# Tuning a minibinder against an HscB co-chaperone

The starting design was a 65-residue minibinder that laid its first two helices against the co-chaperone protein HscB homolog from Myxococcota. All structures and binding effects here were computed, not measured.

Target sequence: MERASSSNDAFGLLGLPAQFDLDPSVIEAAFFDKSKELHPDRFASAPAAERVAALSRSRALNDAYQTLKKPVARAEYLLARAGVTIGDNEQLDPAFLMEILELREELAEARVAKRTSEIEKLCAAMKARRKASLDSLPSLFEANDLSAIKTQLILLRYIDRYLEECDAALDED

Starting binder: VDAERAIRLLRSRLRLWRQTPEFDREEERREIREFLSELRGEADGDPELEEAIDEVEEYLRERER

Folding the sequences together gives this model.
């Protein structure tokens, strides 16, 4: 007897096709439509077991939405479905690691000198790099190039760490 | 990995940490350790690169105390 685990995945819970290229507004609409079916008022007179099941489904629906609404999380979820995971110790290619570290040096120099305008420019440039990496994902998924997708997700981890430093720098004083 | 770039990077970071200790953060130390590990994995080091690596490693050992 086959388990219904595929019907319980995040895409199945939202009634969405299992693909990366999904419009955020479509994902949100699916979440709201499914959430209406689980509104507490619909179960006010139901047996306790049915109310508990509705609450459990409501939590699972929300968790699916939170995963799929974020492009990086959606991509990681799809990779995991394909049997590819990104471990905690995954490393960026050495040439890209050197480039990222050099960019951190540039940001650090701007922070020491308190050059807020330069910090803003550096952060905007890294945001553009983030967008370019995300924009590459649809065609990589279309080609089913799982290795290239994984590489982009590892790069995005380093980009996001840089952008966290940007946010911290701009919050100083 | 370009040895000249790596030497410049390591010495710049060390200079920053020594002059401005509040910029010495754990995540950045972790990234530098990752980079040093990559540099050690390459054959036959440039003596100047080995010196830069040793200087940063000594700094990191002192911070771990």
């Amino acid at each position: 007897m086959e388990r219904a685990s595929s019907s319980n995945d995040a895409f199945g819970l939202l009634g969405l096709p299992a693909q990366f290229d999904l419009d955020p507004s479509v994902i949100e609409a699916a979440f709201f439509d499914k959430s209406k079916e689980l509104h507490p008022d619909r179960f006010a007179s139901a047996p306790a077991a049915e109310r508990v099941a509705a609450l459990s489904r409501s939590r699972a629906l929300n968790d699916a939405y939170q995963t799929l609404k974020k492009p990086v999380a959606r991509a990681e979820y799809l990779l995991a479905r394909a049997g590819v995971t990104i471990g905690d110790n995954e490393q960026l290619d050495p040439a890209f690691l050197m480039e990222i570290l050099e960019l951190r040096e540039e940001l650090a120099e701007a922070r020491v000198a308190k050059r807020t305008s330069e910090i803003e420019k550096l952060c905007a440039a890294m945001k553009a790099r983030r967008k370019a990496s995300l924009d590459s994902l649809p065609s990589l998924f279309e080609a089913n190039d799982l290795s290239a997708i994984k590489t982009q997700l590892i790069l995005l981890r380093y980009i996001d760490r840089y952008l966290e430093e940007c946010d911290a720098a701009l919050d100083e004083d | 990995v370009d040895a000249e770039r790596a030497i410049r990077l390591l010495r710049s970071r060390l200079r920053l940490w020594r002059q401005t200790p509040e910029f010495d953060r754990e995540e950045e130390r972790r990234e530098i350790r990752e980079f040093l590990s990559e540099l050690r994995g390459e054959a036959d080091g440039d003596p100047e690169l080995e010196e830069a690596i040793d200087e940063v490693e000594e700094y990191l050992r002192e911070r771990e105390r």

Binder Leu9, Ile32 and Phe35 gathered around target Leu101, with Phe35 also covering Leu97 and Met98. Binder Arg5 and Arg13 formed salt bridges with target Glu102 and Glu105, while binder Glu27 and Glu31 paired with target Arg161 and Arg104. Each design below was compared with the parent sequence, meaning the best one up to that point.

## 1. F35M

Looking at F35M, the predicted binding verdict was unfavorable. Binder Phe35 had rested against target Leu97, Met98 and Leu101, and the methionine variant could not be placed reliably. A flexible chain probably filled this hydrophobic patch less well than a broad, rigid ring.

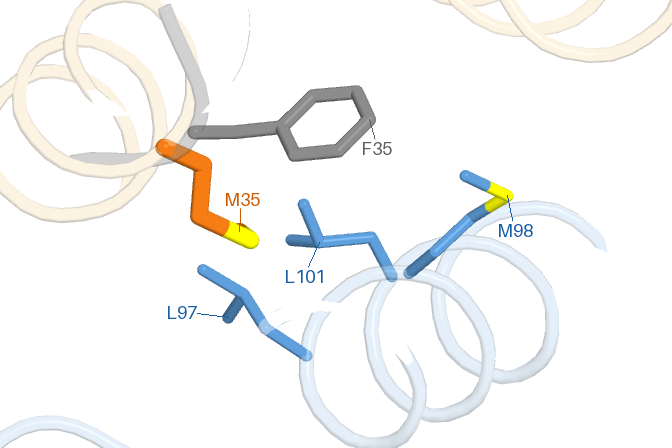
F35M, overlaid on the parent's pose, with the old side chain in gray, the new one in orange and target Leu97, Met98 and Leu101 in blue. Throughout, dashed lines are the polar contacts of just the one model drawn; the text goes by what most predictions agree on, which may be fewer bonds.

## 2. E38F

Note: E38F was expected to strengthen the complex. Both side chains touched target Pro94, but an aromatic face plausibly suited the nonpolar proline ring better than a carboxylate did. Although binder Glu31 lost its packing against target Arg104, E38F was carried forward.

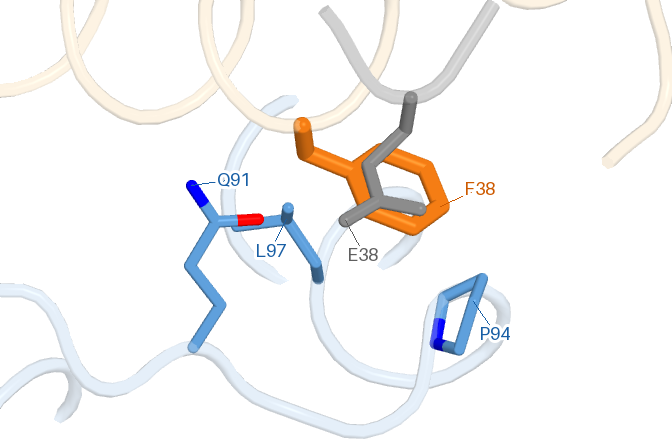
E38F beside target Gln91, Pro94 and Leu97.

## 3. E31D

Honestly, the E31D mutant looked like an improvement in the prediction. Binder Glu31 had paired only with target Arg104, whereas Asp31 also bridged to Arg161 and leaned against Tyr158. The shorter acid apparently fitted better between the arginines, and it joined the parent sequence.

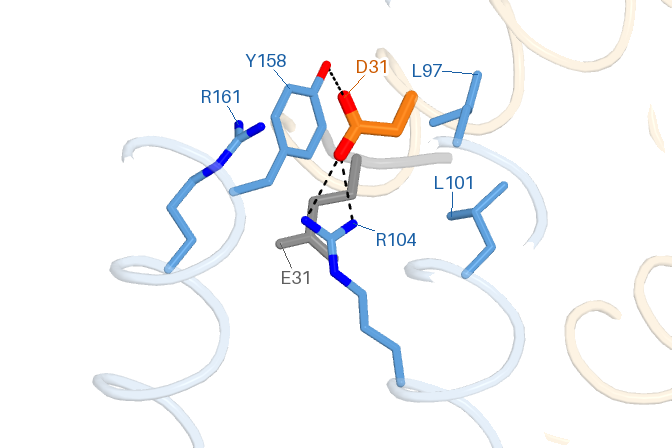
E31D with target Arg104, Tyr158 and Arg161.

## 4. L9K+R13I+E28D+E34D

The L9K+R13I+E28D+E34D variant was predicted to leave the binder far less able to bind. No trustworthy pose emerged. Lys9 put a charge where leucine had covered target Leu101, Ile13 could not keep the salt bridge to target Glu105, and Asp34 shortened a side chain that had hydrogen-bonded to the target's Leu92 backbone. Any of these might have contributed.

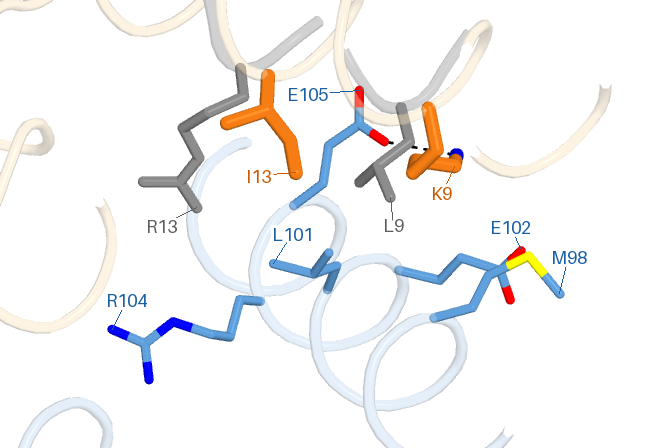
L9K and R13I near target Leu101, Glu102 and Glu105.

## 5. D31R

Looking at D31R, the computed verdict was unfavorable. Binder Arg31 still touched target Tyr158, but the salt bridges to Arg104 and Arg161 vanished, and its positive charge now sat near Arg161. Trading attraction for repulsion was the likely cost.

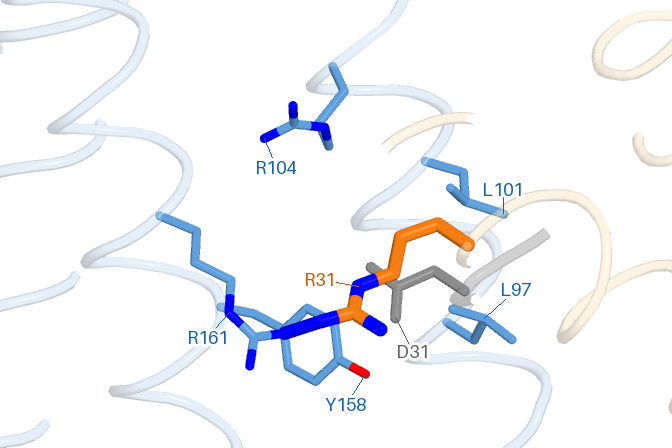
D31R with target Arg104, Tyr158 and Arg161.

## 6. S12A

Note: S12A was expected to leave the complex about unchanged. Binder Ser12 had hydrogen-bonded to target Glu105, which alanine only grazed, and binder Glu27 also lost hold of target Arg161. Neither interaction seemed essential, and the parent sequence stayed.

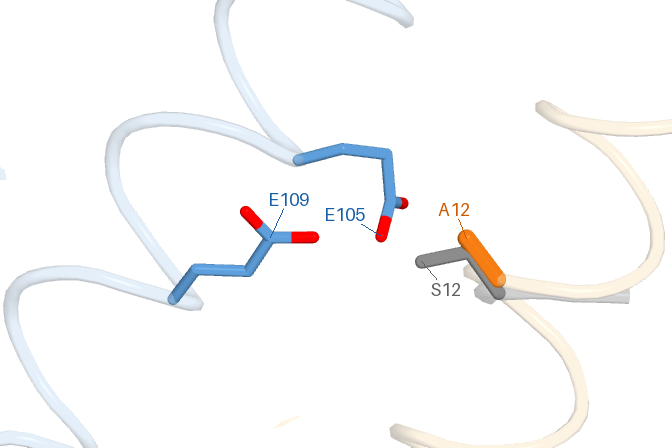
S12A near target Glu105 and Glu109.

## 7. F23Y

Honestly, the modelled F23Y mutant looked like a wash. In the binder's loop, Phe23 had lain against target Ala108 and Arg111, while tyrosine lay against Arg111 and Val112. One aromatic contact apparently replaced a comparable one, and the substitution was not kept.

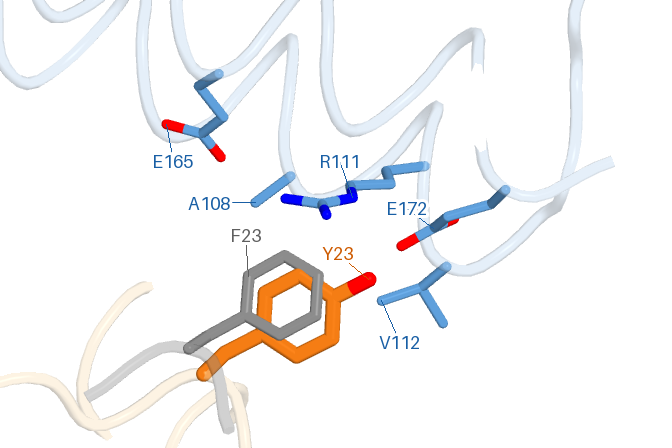
F23Y with target Ala108, Arg111 and Val112.

## 8. A6E+E27M+E28L+E34K

The A6E+E27M+E28L+E34K variant was predicted to be a much poorer binder. Its position on the target was uncertain. Every substitution changed a charge: Glu6 added one near target Met98, Met27 and Leu28 removed acids near target Arg161 and Glu165, and Lys34 reversed one beside target Leu92 and Leu97. Their effects could not be separated.

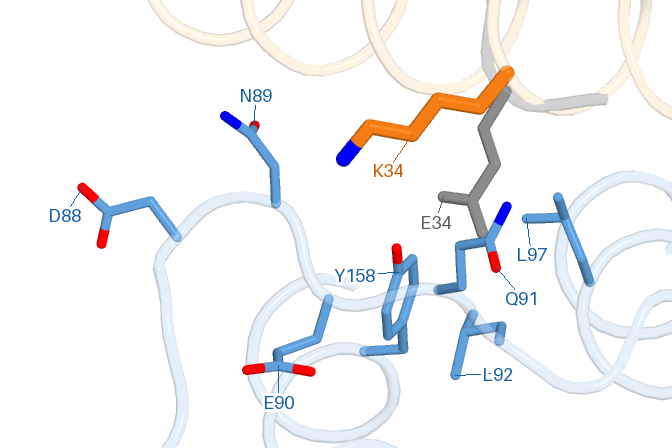
E34K, overlaid on the parent's pose, near target Leu92, Leu97 and Tyr158.

## 9. V1I+S12A+R13I+F23Y

Looking at V1I+S12A+R13I+F23Y, the predicted verdict was favorable. Binder Ile1 reached target Pro94 as well as Met98. Ala12 and Ile13 rested against target Glu105, giving up a hydrogen bond and a salt bridge. Tyr23 spanned target Ala108, Arg111 and Val112 and hydrogen-bonded to Arg111.

Broader nonpolar contact may have helped. S12A and F23Y had each been neutral alone, so the gain may have come from the other substitutions or from the combination. All four were carried forward.

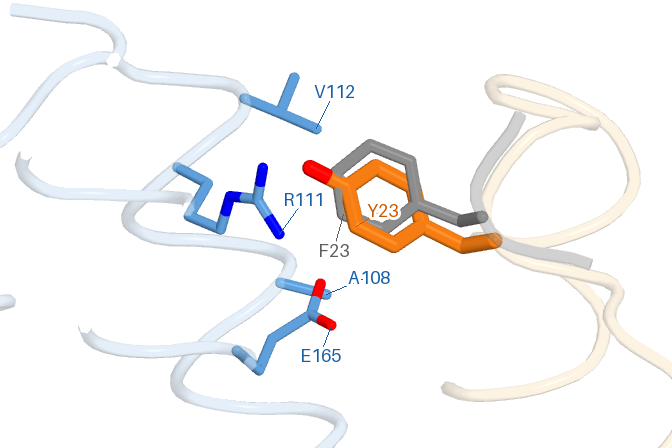
F23Y with target Ala108, Arg111 and Val112.

## 10. E34L

Note: E34L was expected to make little difference to the complex. Binder Leu34 lost the hydrogen bond to the target's Leu92 backbone but stayed against Leu97. A better hydrophobic match may have offset the lost bond. The parent sequence kept Glu34.

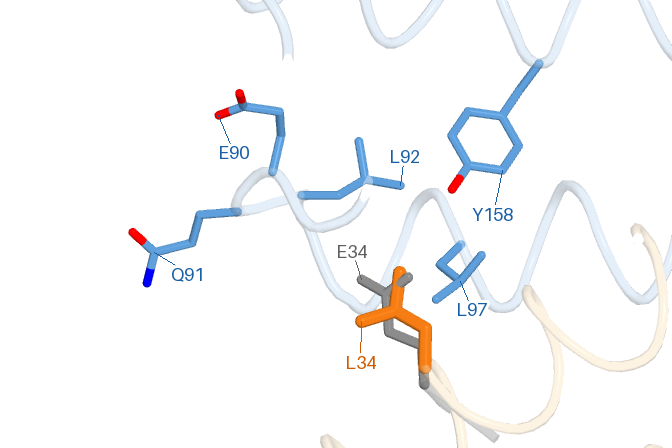
E34L near target Leu92, Leu97 and Tyr158.

## 11. E27N

Honestly, E27N came out of the prediction as a wash. Binder Glu27 had made a salt bridge with target Arg161, while asparagine found no lasting partner. That ion pair evidently contributed little, and the parent sequence was retained.

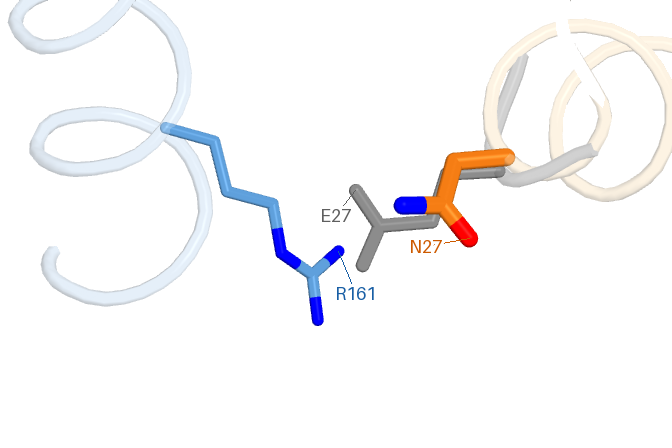
E27N beside target Arg161.

## 12. I1M

The I1M variant was predicted to leave the binder about as able to bind as before. Binder Met1 kept isoleucine's contact with target Met98 but not with Pro94. The chain end seemed to tolerate either hydrophobic residue, and Ile1 stayed.

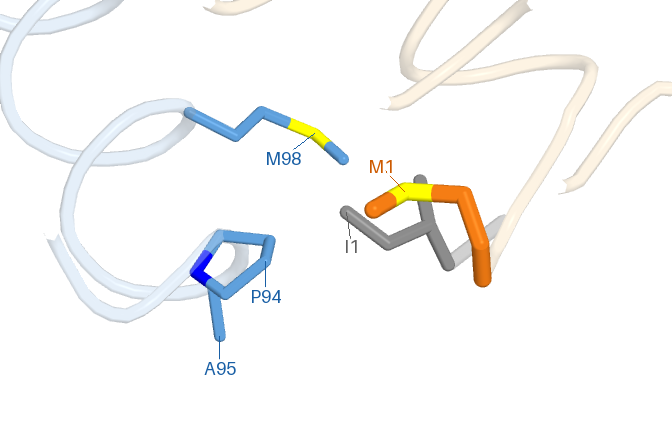
I1M with target Pro94, Ala95 and Met98.

## 13. L9H

Looking at L9H, the computed verdict was strongly unfavorable. Like leucine, binder His9 touched target Leu101 and Glu102, and it even added a hydrogen bond to Glu105, though binder Ile13 lost contact there. The contacts alone did not explain so large a drop. Possibly a polar ring was a poor replacement for leucine against target Leu101.

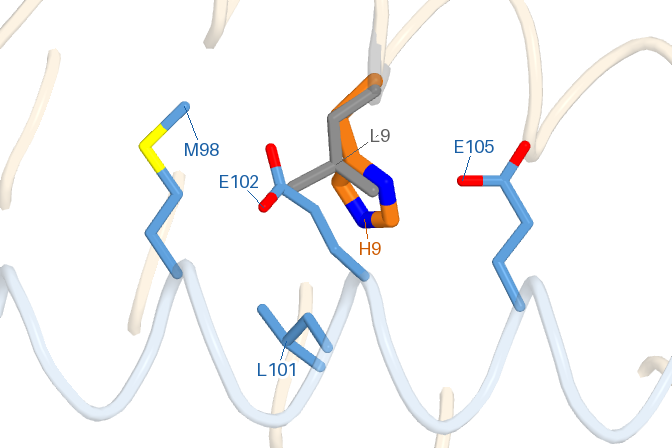
L9H with target Met98, Leu101, Glu102 and Glu105.

## 14. T20H+E27R+I32V+E42Q

Note: T20H+E27R+I32V+E42Q was expected to strengthen the complex. Binder His20 touched target Val112, as threonine had. Arg27 stayed against target Arg161 but replaced a salt bridge with neighboring positive charges, and binder Asp31 also lost its bridge to Arg161. Val32 drew back from target Leu101, and position 42 had no stable target contact either way.

These contacts did not account for the gain, and no single substitution could be credited. All four entered the parent sequence.

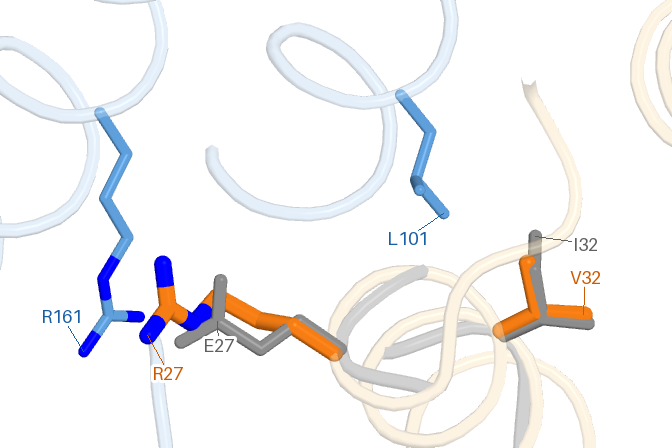
E27R and I32V with target Arg161 and Leu101.

## 15. D2I

Honestly, the D2I mutant looked neutral in the model. Both residues merely brushed target Met98, and binder Ile1 lost its contact there. Position 2 was probably too peripheral for added hydrophobicity to help, so Asp2 remained.

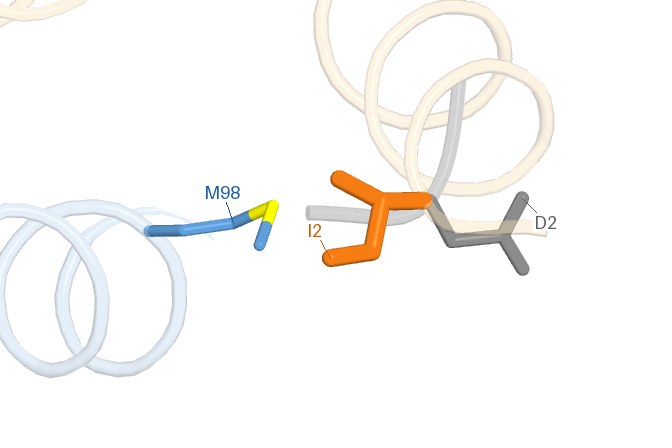
D2I near target Met98.

## 16. I1V+R5E+E28Q+D31F

The I1V+R5E+E28Q+D31F variant was predicted to leave the binder far less able to bind. It had no dependable pose. Glu5 put an acid where arginine had paired with target Glu102, and Phe31 removed the carboxylate that had engaged target Arg104 and Tyr158. These seemed likelier causes than the milder I1V and E28Q, though none was isolated.

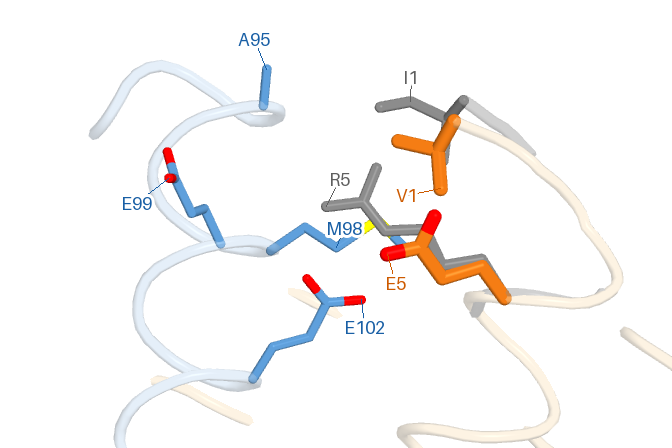
R5E and I1V, overlaid on the parent's pose, near target Met98, Glu99 and Glu102.

## 17. L9R+Y23Q+R30E+E34M

Looking at L9R+Y23Q+R30E+E34M, the predicted verdict was strongly unfavorable. Binder Arg9 gained salt bridges to target Glu102 and Glu105 but lost leucine's contact with Met98. Gln23 no longer reached target Arg111, Met34 traded the target Leu92 backbone bond for nonpolar contact, and position 30 still had no stable partner. A polar residue at position 9 was a plausible culprit given L9H, but the other substitutions may have shared the blame.

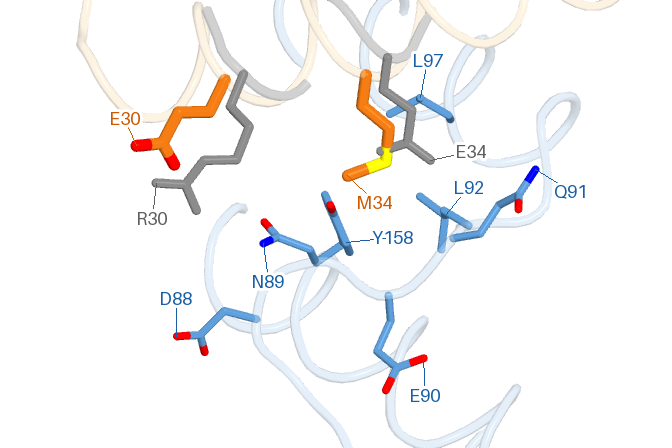
E34M and R30E with target Leu92, Leu97 and Tyr158.

## 18. R5D+I13V+Y23L+E34A

Note: R5D+I13V+Y23L+E34A was expected to weaken the complex. Binder Asp5 lost the salt bridge to target Glu102 and only skimmed Met98. Leu23 made just glancing contact with target Ala108 and Val112, and Ala34 gave up the target Leu92 backbone bond and most contact with Leu97. Val13 did settle against target Glu105, but the combined losses presumably outweighed that.

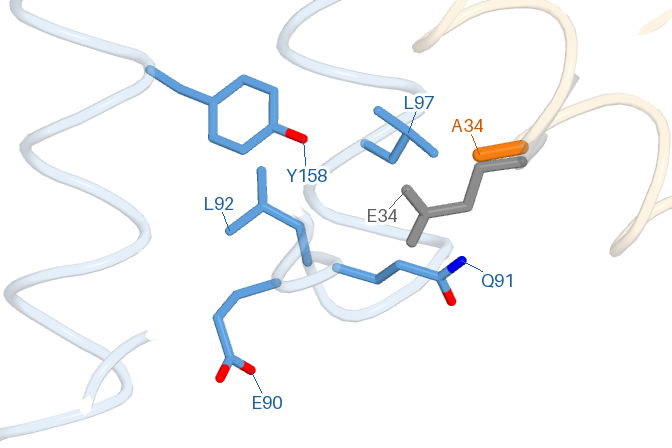
E34A near target Gln91, Leu92 and Leu97.

## What this target wants from a binder

Design 14 was the best overall and was predicted, with a confidently modelled interface, to bind far better than the start. It carried V1I+S12A+R13I+T20H+F23Y+E27R+E31D+I32V+E38F+E42Q.

Final binder: IDAERAIRLLRAILRLWRQHPEYDRERERRDVREFLSFLRGQADGDPELEEAIDEVEEYLRERER

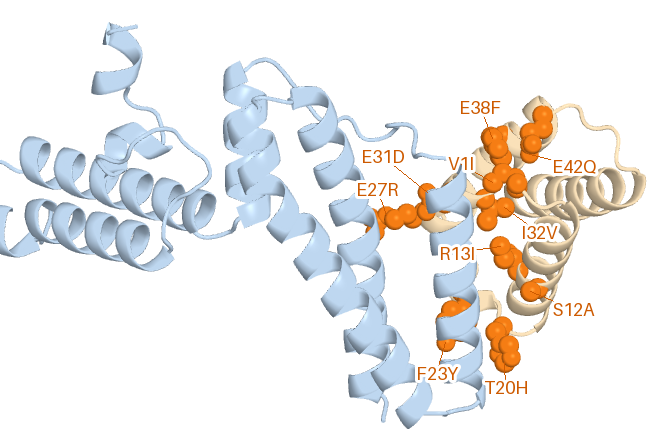
The final complex, with the target in pale blue, the binder in pale orange and side chains that differ from the start as orange spheres.

The predictions favored hydrophobic cover for target Pro94, Leu97, Met98 and Leu101, supplied by binder Leu9, Phe35 and Phe38. They also favored a short acid at binder position 31, facing target Arg104 and Tyr158. Binder Arg5 against target Glu102, and an aromatic ring at position 23 over target Ala108, Arg111 and Val112, looked worth keeping, although both were only ever removed alongside other substitutions.

Binder positions 1, 2, 12, 27 and 34 each tolerated a single substitution, even where it cost a hydrogen bond or salt bridge. The predictions argued against methionine at position 35, removing or reversing the charge at 31, acids at 5 and, most consistently, polar or charged residues at 9. New polar contacts there never rescued a design that had given up the leucine.